Shaping a minibinder against a Leptotrichia sigma-70 region 4 protein

The starting design is a 64-residue minibinder whose two helices, joined by a loop, lie against a largely helical target, an RNA polymerase sigma-70 region 4 domain-containing protein from Leptotrichia.

Target sequence: MTKTEVNETKNIKQETIIDSVRRGRTIGSSLKSLKTNYRNMQEEIFEKAKNGEVTAEDVANTLNALKNVETAEREMQSFMETTKNYDDGKLSEEDRNKIYHYYKTGDFTQVELSNIYNTNQPMISRIITEKEKELKNR

Starting binder: SKKLIKILKQILDIQQELLNALDEKIKIYKKYPPFPEPYKKAKKLYKRIKKISKQARKMLKKLQ

The predicted pose of the binder on its target:
Amino acid sequence: MTKTEVNETKNIKQETIIDSVRRGRTIGSSLKSLKTNYRNMQEEIFEKAKNGEVTAEDVANTLNALKNVETAEREMQSFMETTKNYDDGKLSEEDRNKIYHYYKTGDFTQVELSNIYNTNQPMISRIITEKEKELKNR
Amino acid sequence: SKKLIKILKQILDIQQELLNALDEKIKIYKKYPPFPEPYKKAKKLYKRIKKISKQARKMLKKLQ
């Protein structure tokens, strides 16, 4: 495929596509998809190893990669430690916009965001609700 | 081998999405670090995905 064909077929809305993918996918969801694909790869690579098309090292690396994905899934459980609640007087408009943005990616629960920004879940919920009203009224 | 190539291309796409998402989280945790454990875990996960992505890329080149 040529560079011109790639640009033509891709369309130029890369930022829009990236934003859409982030809205529809979380890190947890992506890890599950990756695990499924590595399991499929494991099946296929075993067949290729029998035909001499890949090495035993390639098979071992695939198994190790699958193990790493499974470990990553376990490590992505709530890994936030409880800290002091953060009063709302310290959240800037920039912080509020970032909170909204990251919530809409689907990567964070409101509780997780409250831990990241050292505040409480009711404050996160208020920020999200206020931002939704602003965008809907535009 | 075209089936393995297709799977590898899909793996690489998902890994790139993960790396991009993790880079954004690392930036957040680094800027607002009241919670060092999430920062440490995000960096660790980034390193894990980057390592296996490098291996997947090498295998794809070998098969092409």

The binder's first helix lays L4, I7, L8, I11, I14 and L18 along the target from I27 to E44. Its second helix sets L45 against target A72 and M76, and forms salt bridges from K44 and R48 to target E75 and from K62 to target D58.

All structures and outcomes here are computed, by comparing predicted interfaces, and none is measured. Each variant mutates the working design, the best binder so far, and is judged against it.

What happens with P38F and I49R? The modelled interface deteriorates sharply, and the binder cannot be placed reliably. Both positions are in the second helix, where P38 only grazes target F79 and I49 grazes target L31 and L34. A charge beside those leucines may be costly, as may a bulky ring replacing proline.

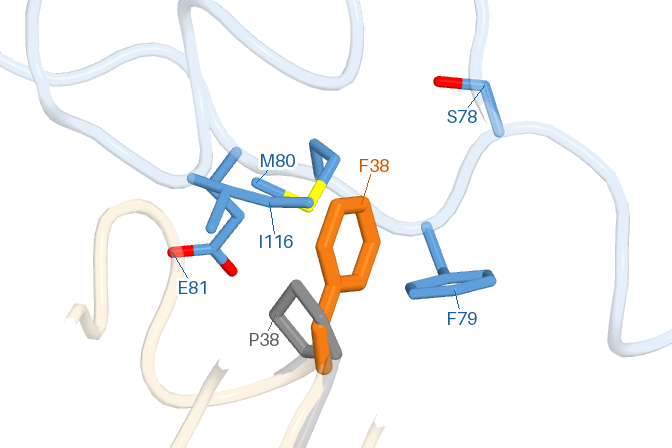
P38F near target S78, F79 and M80, with the variant laid onto the earlier pose; old side chains are gray, new ones orange and target residues blue. Only one of the repeated predictions is pictured each time, with dashes for its possible hydrogen bonds; the text goes by what most predictions agree on, which may be fewer bonds.

How do I28V and F35M fare? The modelled interface is essentially unchanged, so neither is kept. Binder V28 settles against target I116, and M35 in the loop keeps the phenylalanine's contact with that residue while adding target Y117. Both swaps preserve nonpolar character, which may be why they matter little.

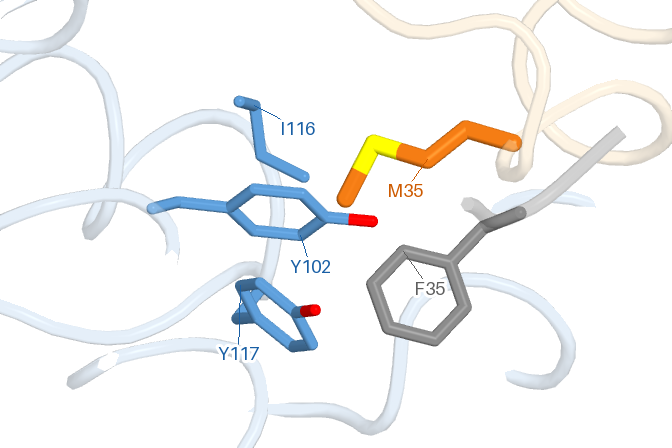
F35M with target Y102, I116 and Y117, the old binder laid onto the new pose.

What follows from I11Y, I14T and Y32E? The modelled interface deteriorates badly. In the first helix, Y11 loses the isoleucine's contact with target Y38, while T14 keeps its neighbors and adds a hydrogen bond to target N37. Loop residue E32 meets target F108, and binder K44 loses its salt bridge. The new hydrogen bond seems poor compensation for disturbing a nonpolar face.

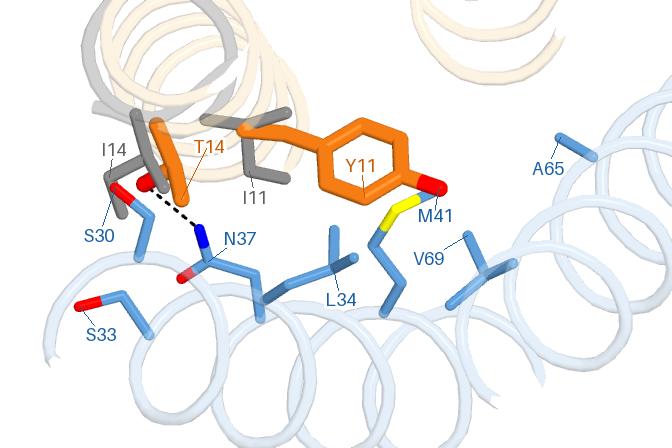
I11Y and I14T among target S30, L34, N37 and M41.

What do Y29F and L45I do? The modelled interface improves, and this variant becomes the working design. Without its hydroxyl, residue 29 in the first helix keeps target F79 and lets go of I116. In the second helix, I45 stays on target M76 and trades A72 for E75. A plain ring and a differently branched side chain may fit this nonpolar patch better, though neither mutation can be credited alone.

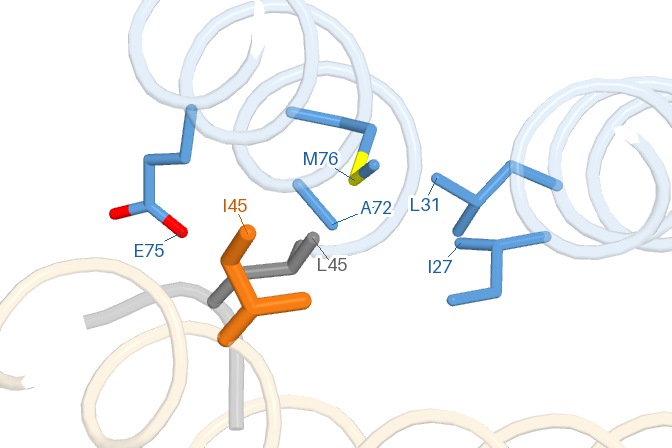
L45I beside target A72, E75 and M76.

What comes of A21G, K25P and F35M? The modelled interface improves, and all three are carried forward. Binder G21 only brushes the target, while P25 leaves target I27 for S20, R23 and G24. Loop residue M35 now lies on target I17 and Y86 instead of I116, and binder I28 and F29 gain target S20.

Glycine and proline usually weaken helices, but here their compactness may let the first helix approach the target more closely. F35M made no clear difference alongside I28V, so its benefit, if any, appears to depend on context.

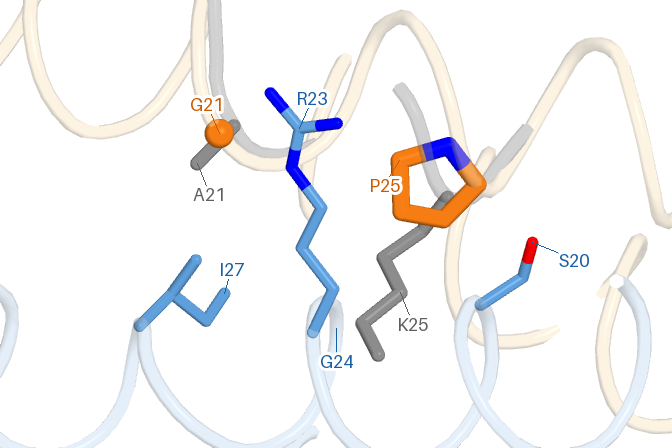
K25P and A21G facing target S20, R23, G24 and I27, the old binder laid onto the new pose.

Where do S1M, F29I and K62Q lead? To a large deterioration of the modelled interface, with no dependable placement. Binder S1 is peripheral, but F29 contacts target S20, V21 and F79, and K62 pairs with target D58. Removing both the ring and the charge plausibly loosens opposite ends of the interface.

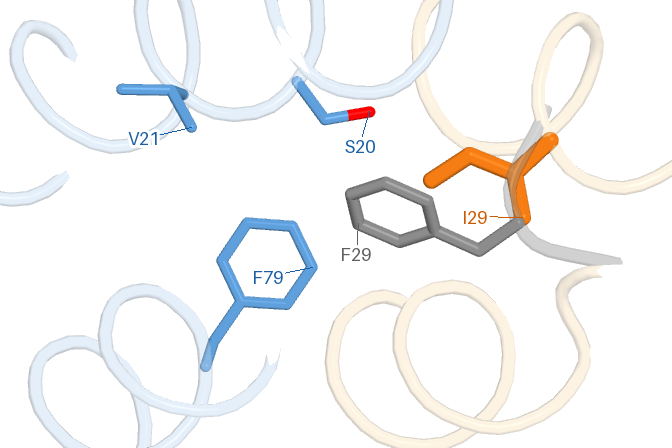
F29I beside target S20, V21 and F79.

What about I45K with I52A? The modelled interface deteriorates severely, leaving the binder's position uncertain. In the working design, I45 rests on target E75 and M76, and I52 on target Y38, A65 and N68. Lysine could in principle pair with the glutamate, but the second helix probably misses its two branched nonpolar side chains more.

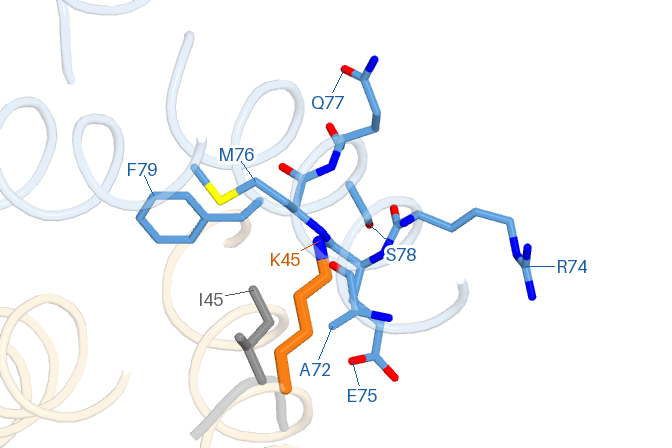
I45K near target A72, E75, M76 and F79, with the variant laid onto the earlier pose.

And Y32S with I45G? The modelled interface deteriorates greatly, and no trustworthy arrangement emerges. Serine removes the loop's ring from target K13 and I17, while glycine leaves no side chain to cover target M76. Lost packing is a likely cause, perhaps compounded by a floppier second helix.

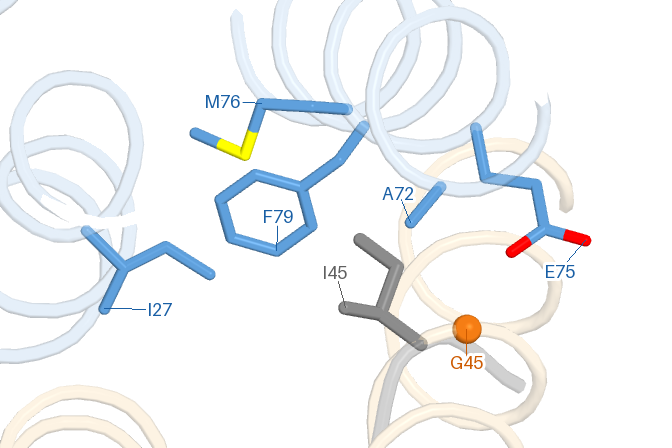
I45G near target A72, E75 and M76, with the variant laid onto the earlier pose.

What is the effect of I11L, L22F and K62H? The modelled interface holds about level, and the working design stays. Binder L11 gives up target L34 but retains N37, Y38 and M41, while F22 adds target G24 to its contact with I27. Binder H62 replaces the salt bridge to target D58 with a hydrogen bond. Each residue seems to do roughly its predecessor's job.

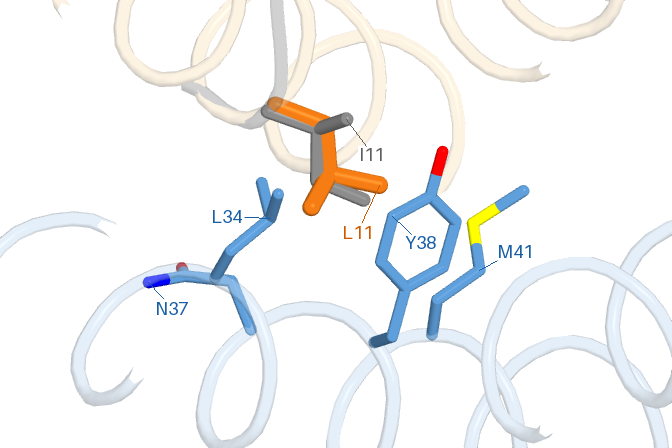
I11L among target L34, N37, Y38 and M41.

How about K51E, Q55L and M59H? There is little change in the modelled interface, and they are not adopted. Binder positions 51 and 55, along the second helix, go from glancing contacts to nothing consistent. H59 keeps target M41 and D58 but loses target I45, which binder L4 picks up. This stretch appears fairly tolerant.

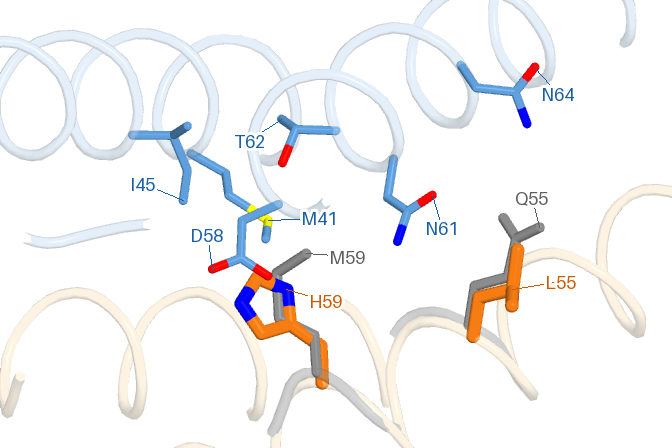
M59H and Q55L near target M41, I45, D58 and N64.

What happens with F29E and R48E? The modelled interface deteriorates sharply. Binder E29 holds none of the ring's contacts. E48 keeps a hydrogen bond to target N68 but loses the arginine's contacts with target T71 and A72 and its salt bridge to E75. One acid probably suits the surface around target F79 poorly, and the other may be repelled by target E75.

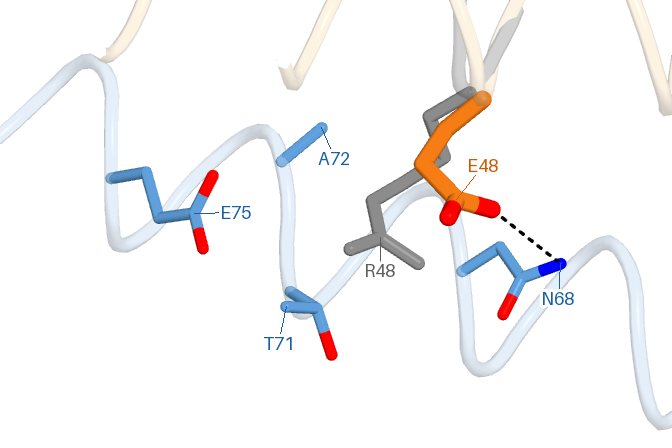
R48E with target N68, T71, A72 and E75.

How does the binder respond to E37W, Q55H and A56F? A large deterioration of the modelled interface follows. Along the second helix, W37 leaves target T82 for M76 and F79, H55 meets target N61, and F56 reaches target Y38, N61, T62 and A65. Meanwhile binder L4, I14 and F29 lose target E44, N37 and V21, respectively. The added bulk may prop the first helix out of position.

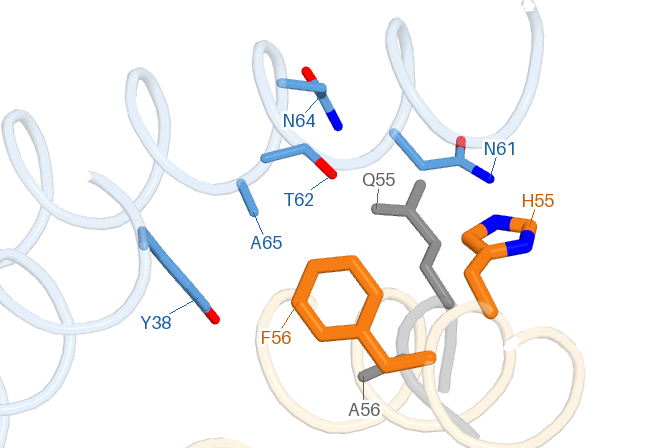
A56F and Q55H beside target Y38, N61, T62 and A65.

What do L4R, I11E and K41R bring? The modelled interface deteriorates. Binder R4 abandons target M41 and E44 for I45 and a salt bridge to D58. E11 also loses target M41, though it hydrogen-bonds to the backbone of target Y38. Binder R41 forms a salt bridge to target E75 as R48 loses its own. The new polar links apparently do not repay the lost nonpolar cover on the target's methionine.

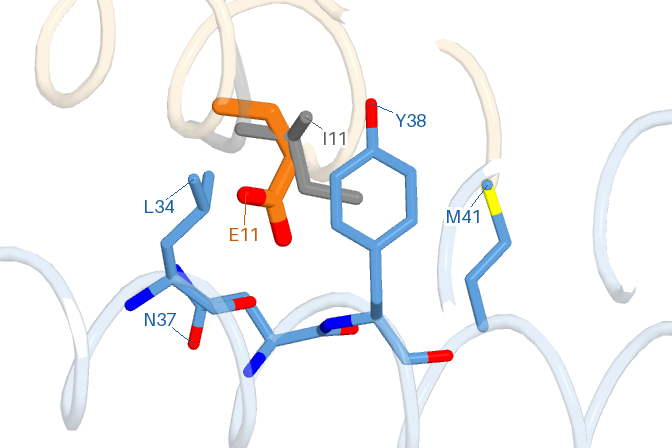
I11E among target L34, N37, Y38 and M41.

What results from Y32D, A42F and K62A? The modelled interface deteriorates. Loop residue D32 forms a salt bridge with target K13 but gives up I17, and binder A62 no longer holds target D58. F42, in the second helix, extends from target F79 to G24, I27 and M76, while binder P25 loses target S20. The larger ring may crowd the fit, but the other losses could equally be responsible.

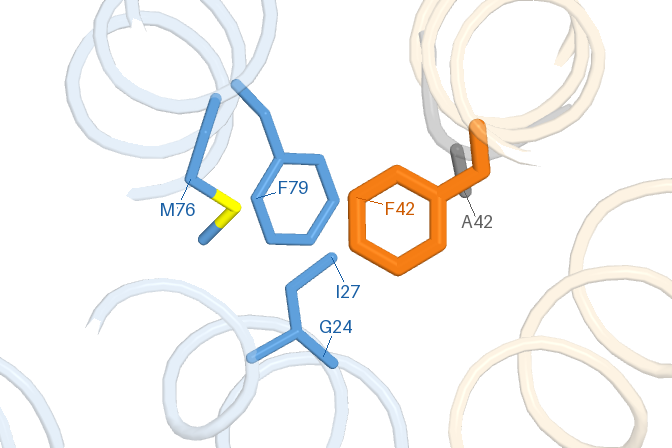
A42F among target G24, I27, M76 and F79.

What about K41H, I52F and M59K? The modelled interface stays much the same, so the working design stands. Binder H41 switches its hydrogen bond from target S78 to E75, and F52 trades target Y38 for N64. The salt bridge to target D58 passes from binder K62 to K59, and the one to target E75 from binder R48 to K44. Having a partner for each acid may matter more than which residue supplies it.

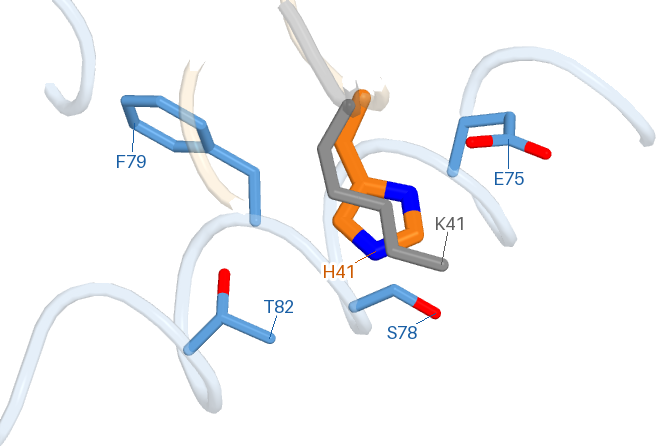
K41H with target E75, S78, F79 and T82.

Where do F29Y, I45V and K62R leave things? The modelled interface deteriorates. Binder R62 preserves the salt bridge to target D58, but Y29 loses target S20, V21 and F79 and merely skims I116. The shorter V45 touches target A72 instead of E75 and M76, and binder P25 and I28 lose target S20. This partial reversal of earlier mutations suggests that the hydroxyl at 29, the smaller residue at 45, or both, spoil the fit.

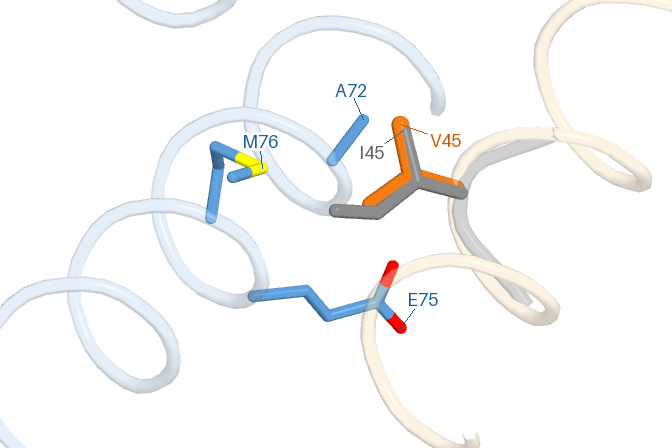
I45V near target A72, E75 and M76, the old binder laid onto the new pose.

How do L4F and I45L fare? The modelled interface deteriorates. Binder F4 keeps target M41 and E44 and adds target I45 and K48, while L45 returns to target A72 and M76. Binder I14, I28 and F29 each lose a contact, so either mutation may nudge the first helix. The result is consistent with a preference for isoleucine at 45 without proving it.

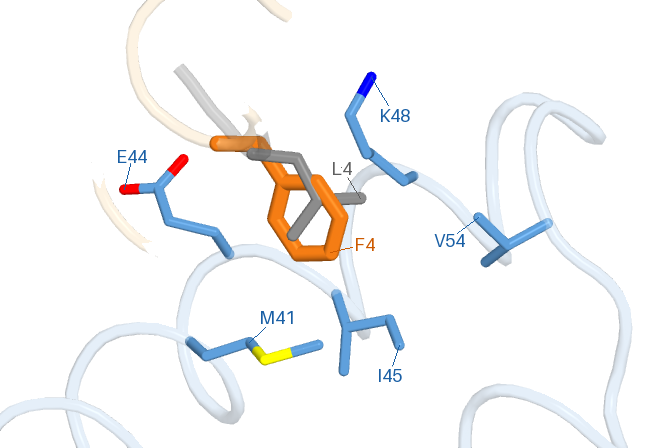
L4F among target M41, E44, I45 and K48.

What follows from S1A, L18R and K44H? The modelled interface deteriorates greatly, and the binder shifts on the target. R18 leaves the leucine's site on target I27, S30 and L31 for V69, E73 and a salt bridge with E70. Binder A1 makes no lasting contact, and H44 loses target E75. A charge in the middle of the first helix's nonpolar face is the likeliest cause.

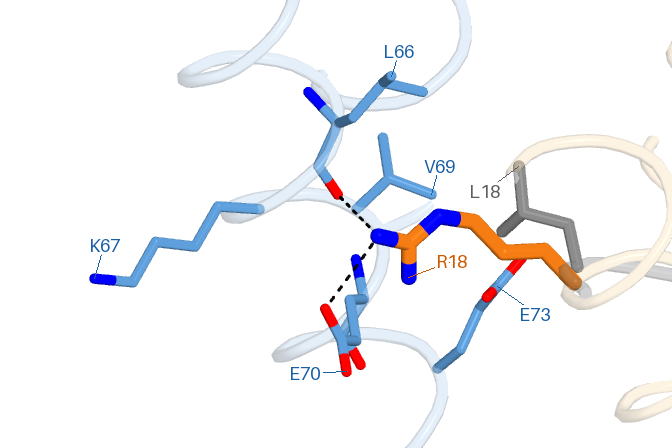
L18R near target V69, E70 and E73, the old binder laid onto the new pose.

The best design overall carries A21G, K25P, Y29F, F35M and L45I. Its modelled interface is greatly improved over the start and is predicted with confidence.

Final binder: SKKLIKILKQILDIQQELLNGLDEPIKIFKKYPPMPEPYKKAKKIYKRIKKISKQARKMLKKLQ

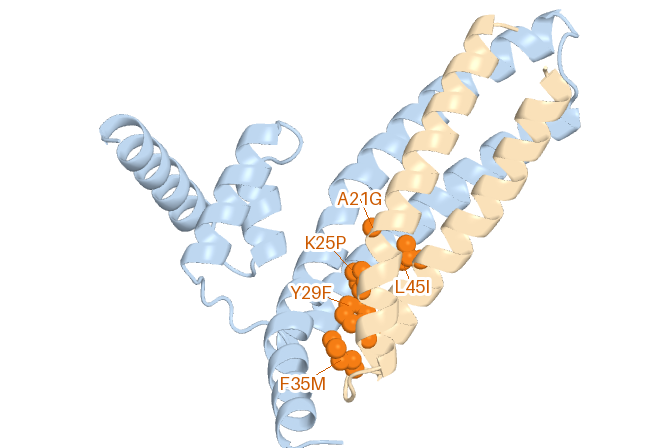
The final complex, with the target pale blue, the binder pale orange and side chains that differ from the start as orange spheres.

For this target, the predictions favor an aliphatic face on the binder's first helix, at 4, 7, 8, 11, 14 and 18, covering target I27, L31, L34, Y38 and M41. Near target S20 to G24 they favor compact residues at 21 and 25 and phenylalanine at 29, which also reaches target F79. In the loop, Y32 and M35 cover target I17. The second helix does best with isoleucine at 45 against target M76, a sizeable nonpolar residue at 52, and positive or hydrogen-bonding partners for target E75 and D58, such as R48 and K62.

Because mutations always came in groups, single-position preferences remain inferences. The predictions argue against charges at binder positions 4, 11, 18, 29, 45 and 49, an acid at 48, shrinking 32 or 45, and large rings at 37, 38, 42 and 56, even where these add new contacts.